# A minibinder against ribosomal protein L7A

The binder covers two neighbouring stretches of the large subunit ribosomal protein L7A from Bacillota. One is a helix end that runs into an acidic loop, and the other is a second helix end bearing glutamates and a leucine. The 94-residue minibinder meets this surface mainly with its helices 1, 2 and 4.

Target sequence: MFNELKNHKVIGVKQTIKTLKGLCGDEEIIVYVADDAENSVLSSLLKVTEELNIEVQRVATMKELGELCGIDVGAAAALLFKQ

Starting binder: SLSEEEERRRRRERVERFIRNMKSLEDVLKLVKRYESLMKKMGFPKEYIEIARKAREIMERAVREGSSEFSDEEYEIIVMFMEARREFIDEHFQ

All structures here are computed, and every binding outcome is a prediction drawn from a modelled interface, not a measurement. Each trial alters the baseline, meaning the best design so far, and every change is to a binder residue.

## Helices 1 and 4 around the acidic loop

Trial 1. If the binder is given I89->E, it is predicted to bind the target far worse. On helix 4, I89 packs against target K21 and L52, bridging the two stretches. The glutamate variant has no reliable modelled pose. Although an acid might pair with K21, a charge is probably a poor substitute for the nonpolar surface against L52.

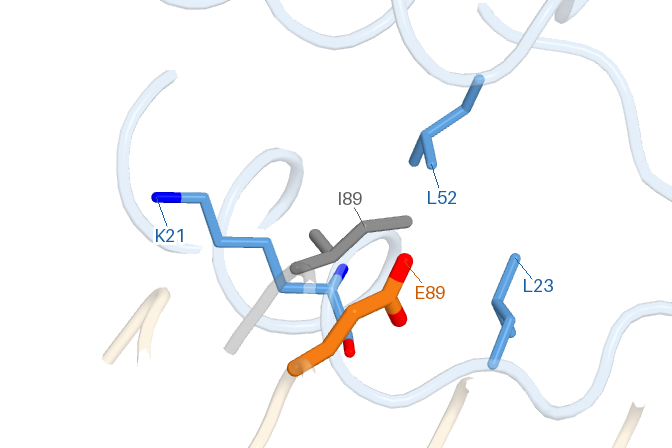
I89->E near target K21, L23 and L52, with the old side chain gray, the new one orange and target residues blue, as in all close-ups. The close-ups each come from a single predicted structure, whose polar contacts are dashed; the description keeps to bonds found in a majority of the models.

Trial 2. For the F18->D/M82->R variant, predicted affinity falls sharply from the baseline. F18 on helix 1 lies against target G25 and D26, and M82 on helix 4 against target C24 and D26. Both nonpolar contacts with the loop give way to charged side chains, one an acid beside an acid. The binder cannot be placed with confidence, and the two effects are not separable here.

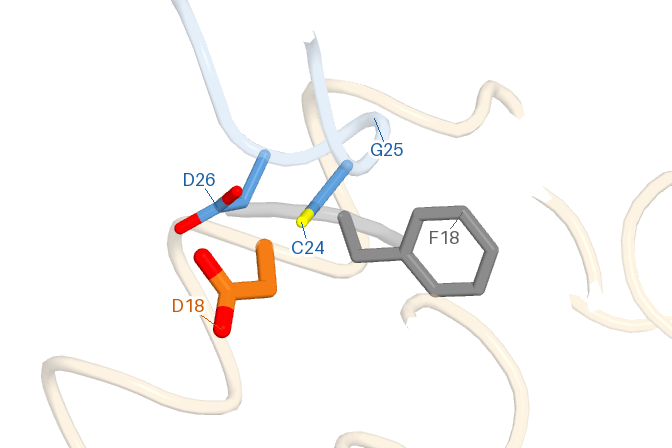
F18->D near target C24, G25 and D26, with the variant laid onto the earlier pose.

Trial 3. The R34->K/R85->K/I89->M mutant is expected to bind less avidly than the baseline. R34 on helix 2 only grazes target E51, while R85 on helix 4 brushes target C24, G25, E51 and L52. Both keep their charge, but position 89 trades a branched side chain for a flexible one. Looser packing on target K21 and L52 is one possibility, though the pose is too uncertain to tell.

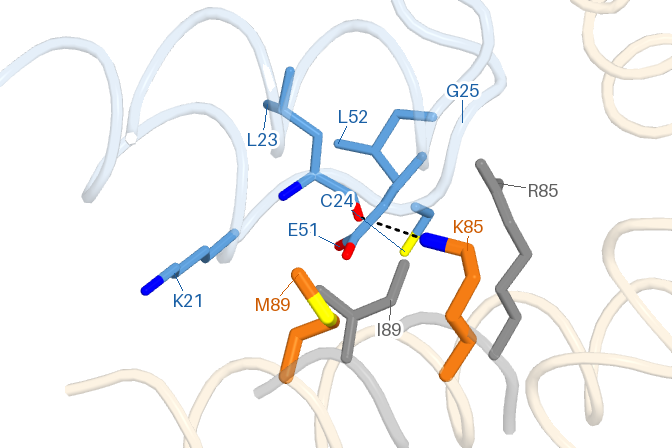
R85->K and I89->M near target K21, L23, C24, G25, E51 and L52.

Trial 4. The predicted affinity conferred by F18->L trails far behind that of the baseline. Leucine keeps this helix 1 position hydrophobic, yet no dependable pose emerges. Target G25 has no side chain, so its backbone can lie close against a flat ring. With aspartate also tried here, the inference is that the site favors the size and shape of phenylalanine.

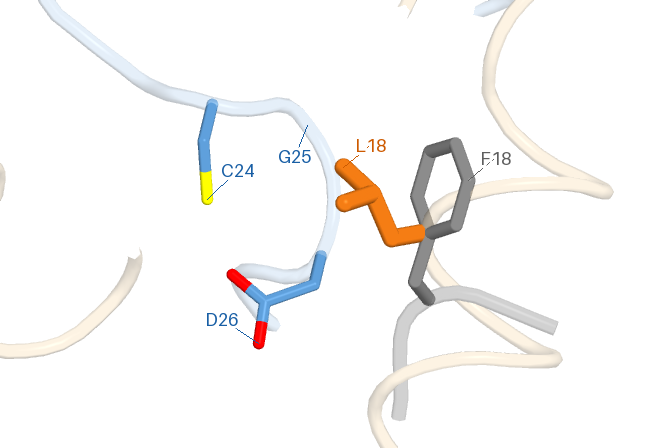
F18->L near target C24, G25 and D26.

Trial 5 evaluates R17->N/N21->H/E83->R, and this binder is predicted to bind much more weakly than the baseline. On helix 1, R17 rests against target D26, forms a salt bridge with it and hydrogen-bonds to its backbone. Binder N21 hydrogen-bonds to the backbone of target G25 and E27, while E83 on helix 4 hardly reaches target C24. The new pose is unresolved, but asparagine lacks arginine's reach and charge, and histidine may not fit the backbone bonds.

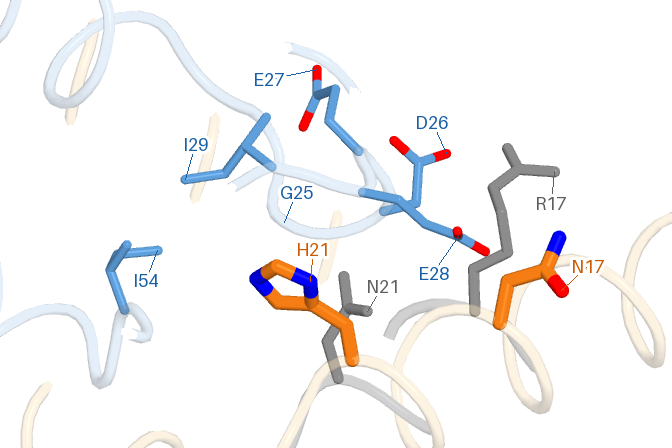
R17->N and N21->H near target G25, D26, E27, E28, I29 and I54.

Trial 6. The calculations indicate that M82->R strongly disfavors complex formation. Even with F18 intact, this helix 4 change leaves no trustworthy pose. A positive charge near target D26 might seem attractive, but methionine's nonpolar packing on target C24 and D26 appears to matter more.

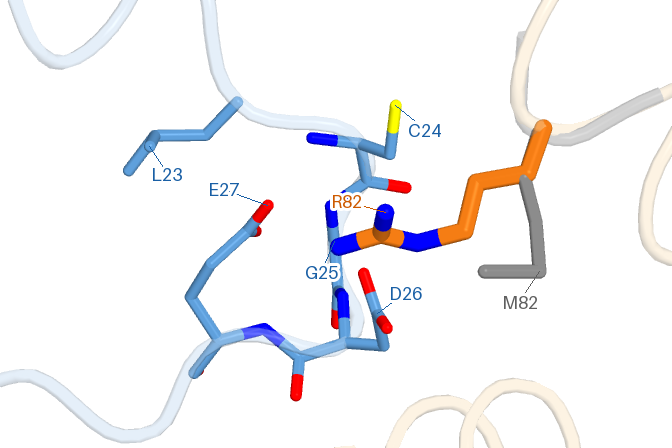
M82->R near target L23 through E27, with the variant laid onto the earlier pose.

Trial 7. Given R14->Y/R20->A/R85->Q, the binder is expected to bind far worse. On helix 1, R14 lies against and pairs with target D26, and R20 pairs with target E28. Neither replacement can form a salt bridge, and the lightly engaged position 85 loses its charge too. The pose is uncertain, but removing so much positive charge beside an acidic loop is a plausible cause.

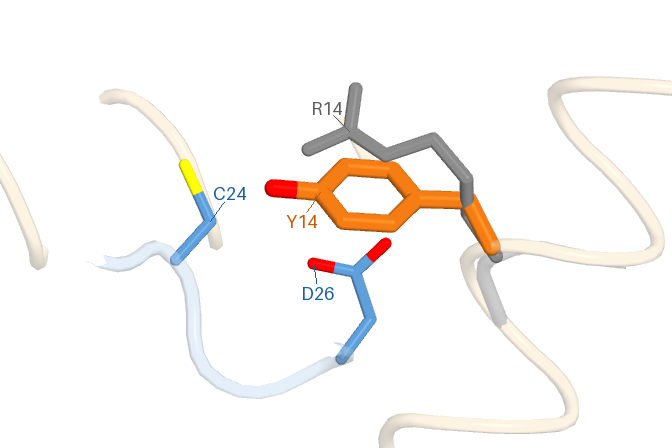
R14->Y near target C24 and D26, with the variant laid onto the earlier pose.

## Helices 2 and 4 around target E51 and L52

Trial 8. For the L38->K/R85->K/D90->N variant, predicted affinity rises above the baseline. L38 on helix 2 scarcely meets target E51, whereas lysine forms a salt bridge with it. On helix 4, K85 stays in light contact, now with target L23, C24 and L52, and N90 brushes target G22 as well as the K21 that D90 grazed. Binder F93 also gains packing on target V48. The salt bridge is an appealing explanation, but no change is isolated. All three enter the baseline.

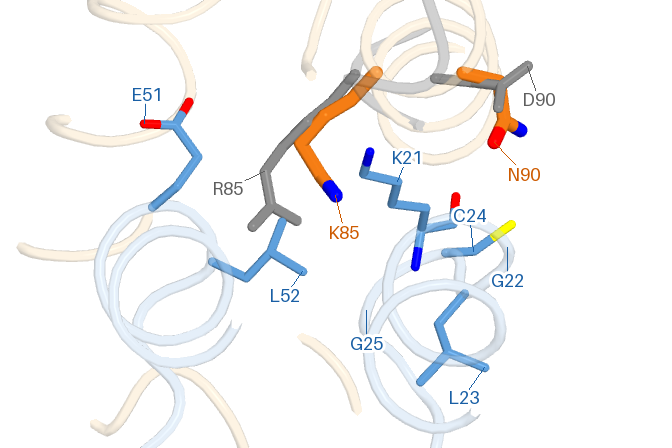
R85->K and D90->N near target K21 through G25, E51 and L52.

Trial 9. The L31->F mutant is predicted to bind more avidly than the baseline. Leucine at this helix 2 position only skims target E51, while the larger ring sits against target L52. Binder K85 also gains a hydrogen bond to the backbone of target L23. The ring probably fills space beside a hydrophobic residue and may settle the neighbouring contacts. F31 is carried forward.

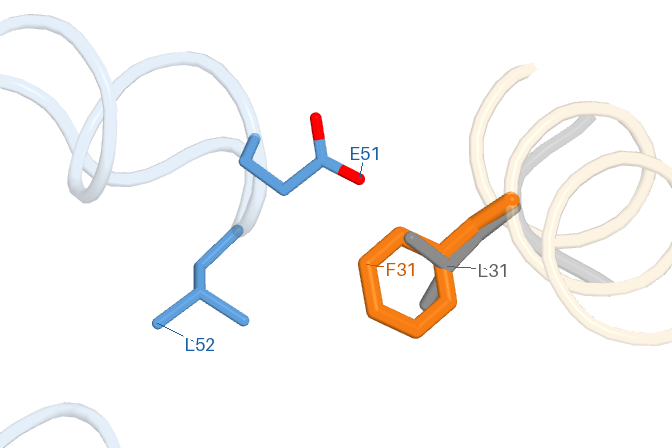
L31->F near target E51 and L52.

Trial 10. The predicted affinity conferred by K85->Q falls well short of the baseline's. Glutamine loses the hydrogen bond from helix 4 to the backbone of target L23 and merely brushes target C24 and L52. Elsewhere, binder R17 stops packing on target E28, and binder R34 loses a salt bridge to target E51. Positive charge may suit this spot because backbone carbonyls are exposed where a helix ends.

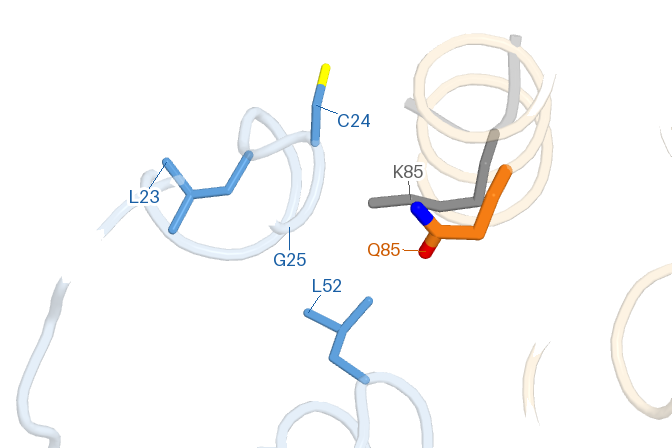
K85->Q near target L23, C24, G25 and L52.

## The loop and its flanks

Trial 11 evaluates R20->L/M82->V, which is expected to bind much more weakly than the baseline. Leucine cannot keep the salt bridge from helix 1 to target E28, and valine may be too short to reach target C24 and D26 from helix 4. Without a credible pose, either could be responsible.

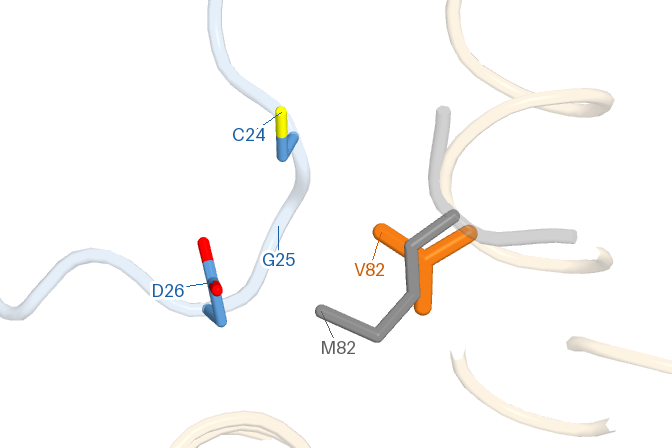
M82->V near target C24, G25 and D26.

Trial 12. The calculations indicate that F18->K/K38->N heavily disfavors complex formation. The ring on target G25 and D26 is removed along with the charge that pairs with target E51, and the model finds no firm placement. Position 38 may share in the result, but it agrees with the other replacements of F18.

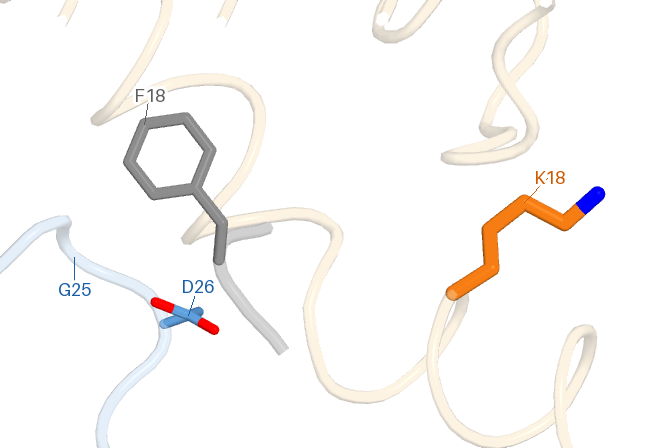
F18->K near target G25 and D26, with the variant laid onto the earlier pose.

Trial 13. With M22->I/R34->L/R86->Q, the binder is predicted to bind far worse. Binder M22, in the loop after helix 1, leans on target N53. R34 makes a salt bridge and a backbone hydrogen bond with target E51, and R86 on helix 4 lies along target G22, L23 and C24. Leucine cannot supply those polar bonds, and glutamine offers less surface than arginine, though the unsettled pose leaves the cause open.

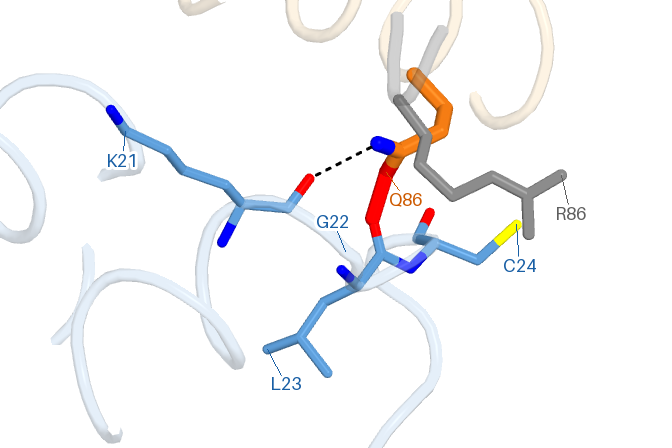
R86->Q near target K21, G22, L23 and C24.

## Target E51, N53 and the loop

Trial 14. For the R34->K/Y35->F variant, computed affinity climbs above the baseline. On helix 2, K34 keeps the hydrogen bond to the backbone of target E51 but drops the salt bridge. F35 still lies against E51 but lacks tyrosine's hydrogen bond, and binder F93 loses packing on target K21. These losses do not explain the gain. Perhaps E51, already paired with binder K38, needs no further polar partners on its side chain. Both changes join the baseline.

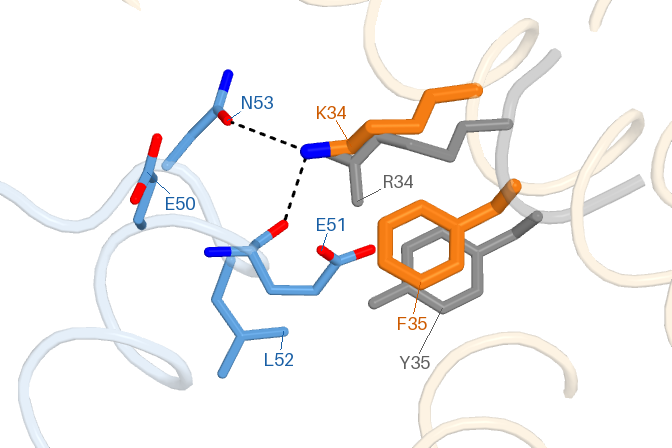
R34->K and Y35->F near target E50, E51, L52 and N53.

Trial 15. The E7->L/M22->Q/E76->K mutant is expected to bind about as well as the baseline. Positions 7 on helix 1 and 76 on helix 4 have no lasting target contact before or after. Binder Q22 replaces packing on target N53 with a hydrogen bond, while binder F18 loses packing on target D26. The baseline stays as it is.

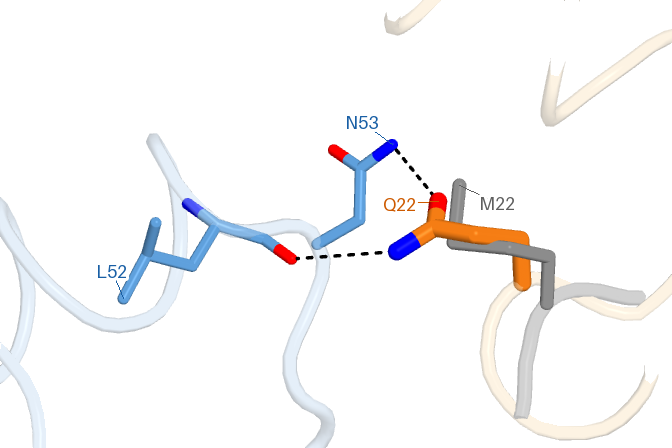
M22->Q near target L52 and N53.

Trial 16. The predicted affinity conferred by M82->Q/E83->K lies far below that of the baseline. On helix 4, Q82 still rests on target C24 but no longer on target D26, and position 83 grazes C24 with either charge. Considering the arginine and valine variants too, position 82 seems to need both length and nonpolar character, although K83 may contribute.

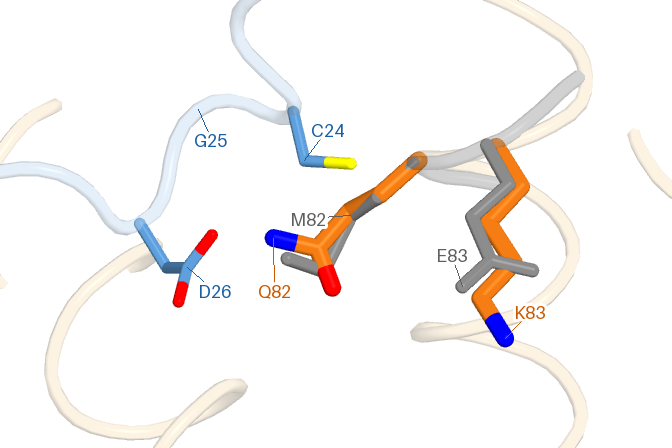
M82->Q and E83->K near target C24, G25 and D26.

Trial 17 evaluates M22->Q alone, and this binder is predicted to bind about as strongly as the baseline. Again a hydrogen bond replaces packing on target N53, and binder F18 loses its packing on target D26. The exchange appears roughly even, and the baseline keeps methionine.

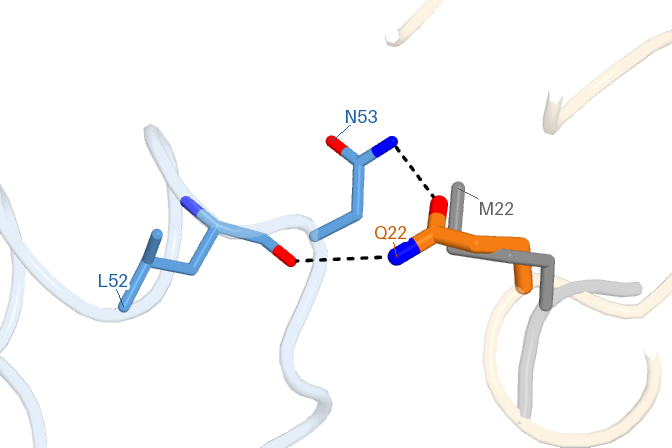
M22->Q near target L52 and N53.

Trial 18. The calculations indicate that R17->Q/F35->Y/E83->K strongly disfavors complex formation. Glutamine cannot keep the salt bridge from helix 1 to target D26, tyrosine restores a hydroxyl beside target E51, and position 83 reverses its charge near target C24. No reliable pose results. Both trials replacing R17 fare poorly, but both also make position 83 basic, so neither isolates it.

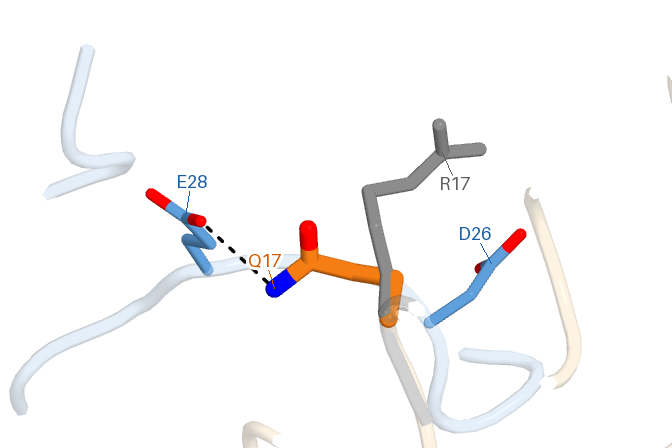
R17->Q near target D26 and E28.

Trial 19. If given R14->K/F31->Y/K34->R, the binder is predicted to bind worse than the baseline. K14 keeps its packing and salt bridge with target D26 and adds packing on target C24. Y31 sits against target L52 and N53, as F31 does. R34 keeps the backbone bond to target E51, regains the salt bridge and hydrogen-bonds to N53. However, binder R17 loses its bond to the backbone of D26. That loss or the added hydroxyl may outweigh the gains, though the contacts do not settle it.

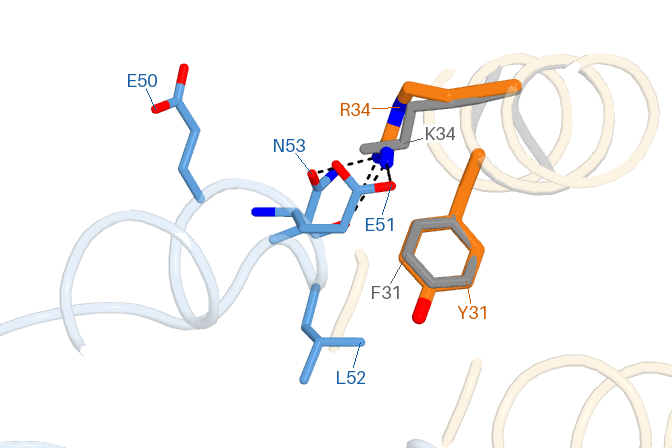
F31->Y and K34->R near target E50, E51, L52 and N53.

## The complex as a whole

The best design comes from trial 14 and carries L31->F/R34->K/Y35->F/L38->K/R85->K/D90->N. Its modelled interface is confident, and it is predicted to bind far better than the starting binder.

Final binder: SLSEEEERRRRRERVERFIRNMKSLEDVLKFVKKFESKMKKMGFPKEYIEIARKAREIMERAVREGSSEFSDEEYEIIVMFMEAKREFINEHFQ

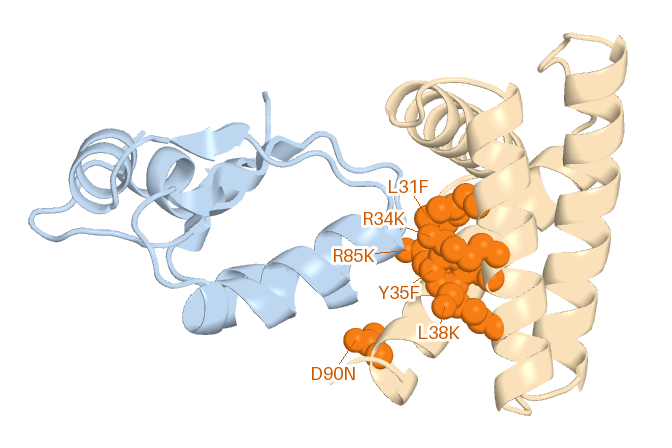
The final complex, with the target pale blue, the binder pale orange and side chains that differ from the start as orange spheres.

## What this target wants

Along the target's acidic loop, the predictions favor basic side chains around close nonpolar packing. Binder R14 and R17 pair with target D26, binder R20 pairs with target E28, and binder N21 bonds to the loop backbone, although these were only changed in combination. Single changes support the ring of binder F18 on target G25 and the methionine at binder position 82 on target C24.

At target L52, the predictions favor hydrophobic contact from binder F31 and I89. Around target E51, they favor binder K34 at the backbone, F35 against the side chain and K38 as the charge partner. Binder K85 bonds to the backbone of target L23, while binder R86, N90 and F93 line the stretch from target K21 to C24. Binder position 22 accepts methionine or glutamine.

The predictions argue against shrinking binder F18, making positions 82 or 89 polar or charged, and removing the positive charges facing the loop, including K85. Extra polar bonds around target E51 and N53 do not necessarily improve predicted binding.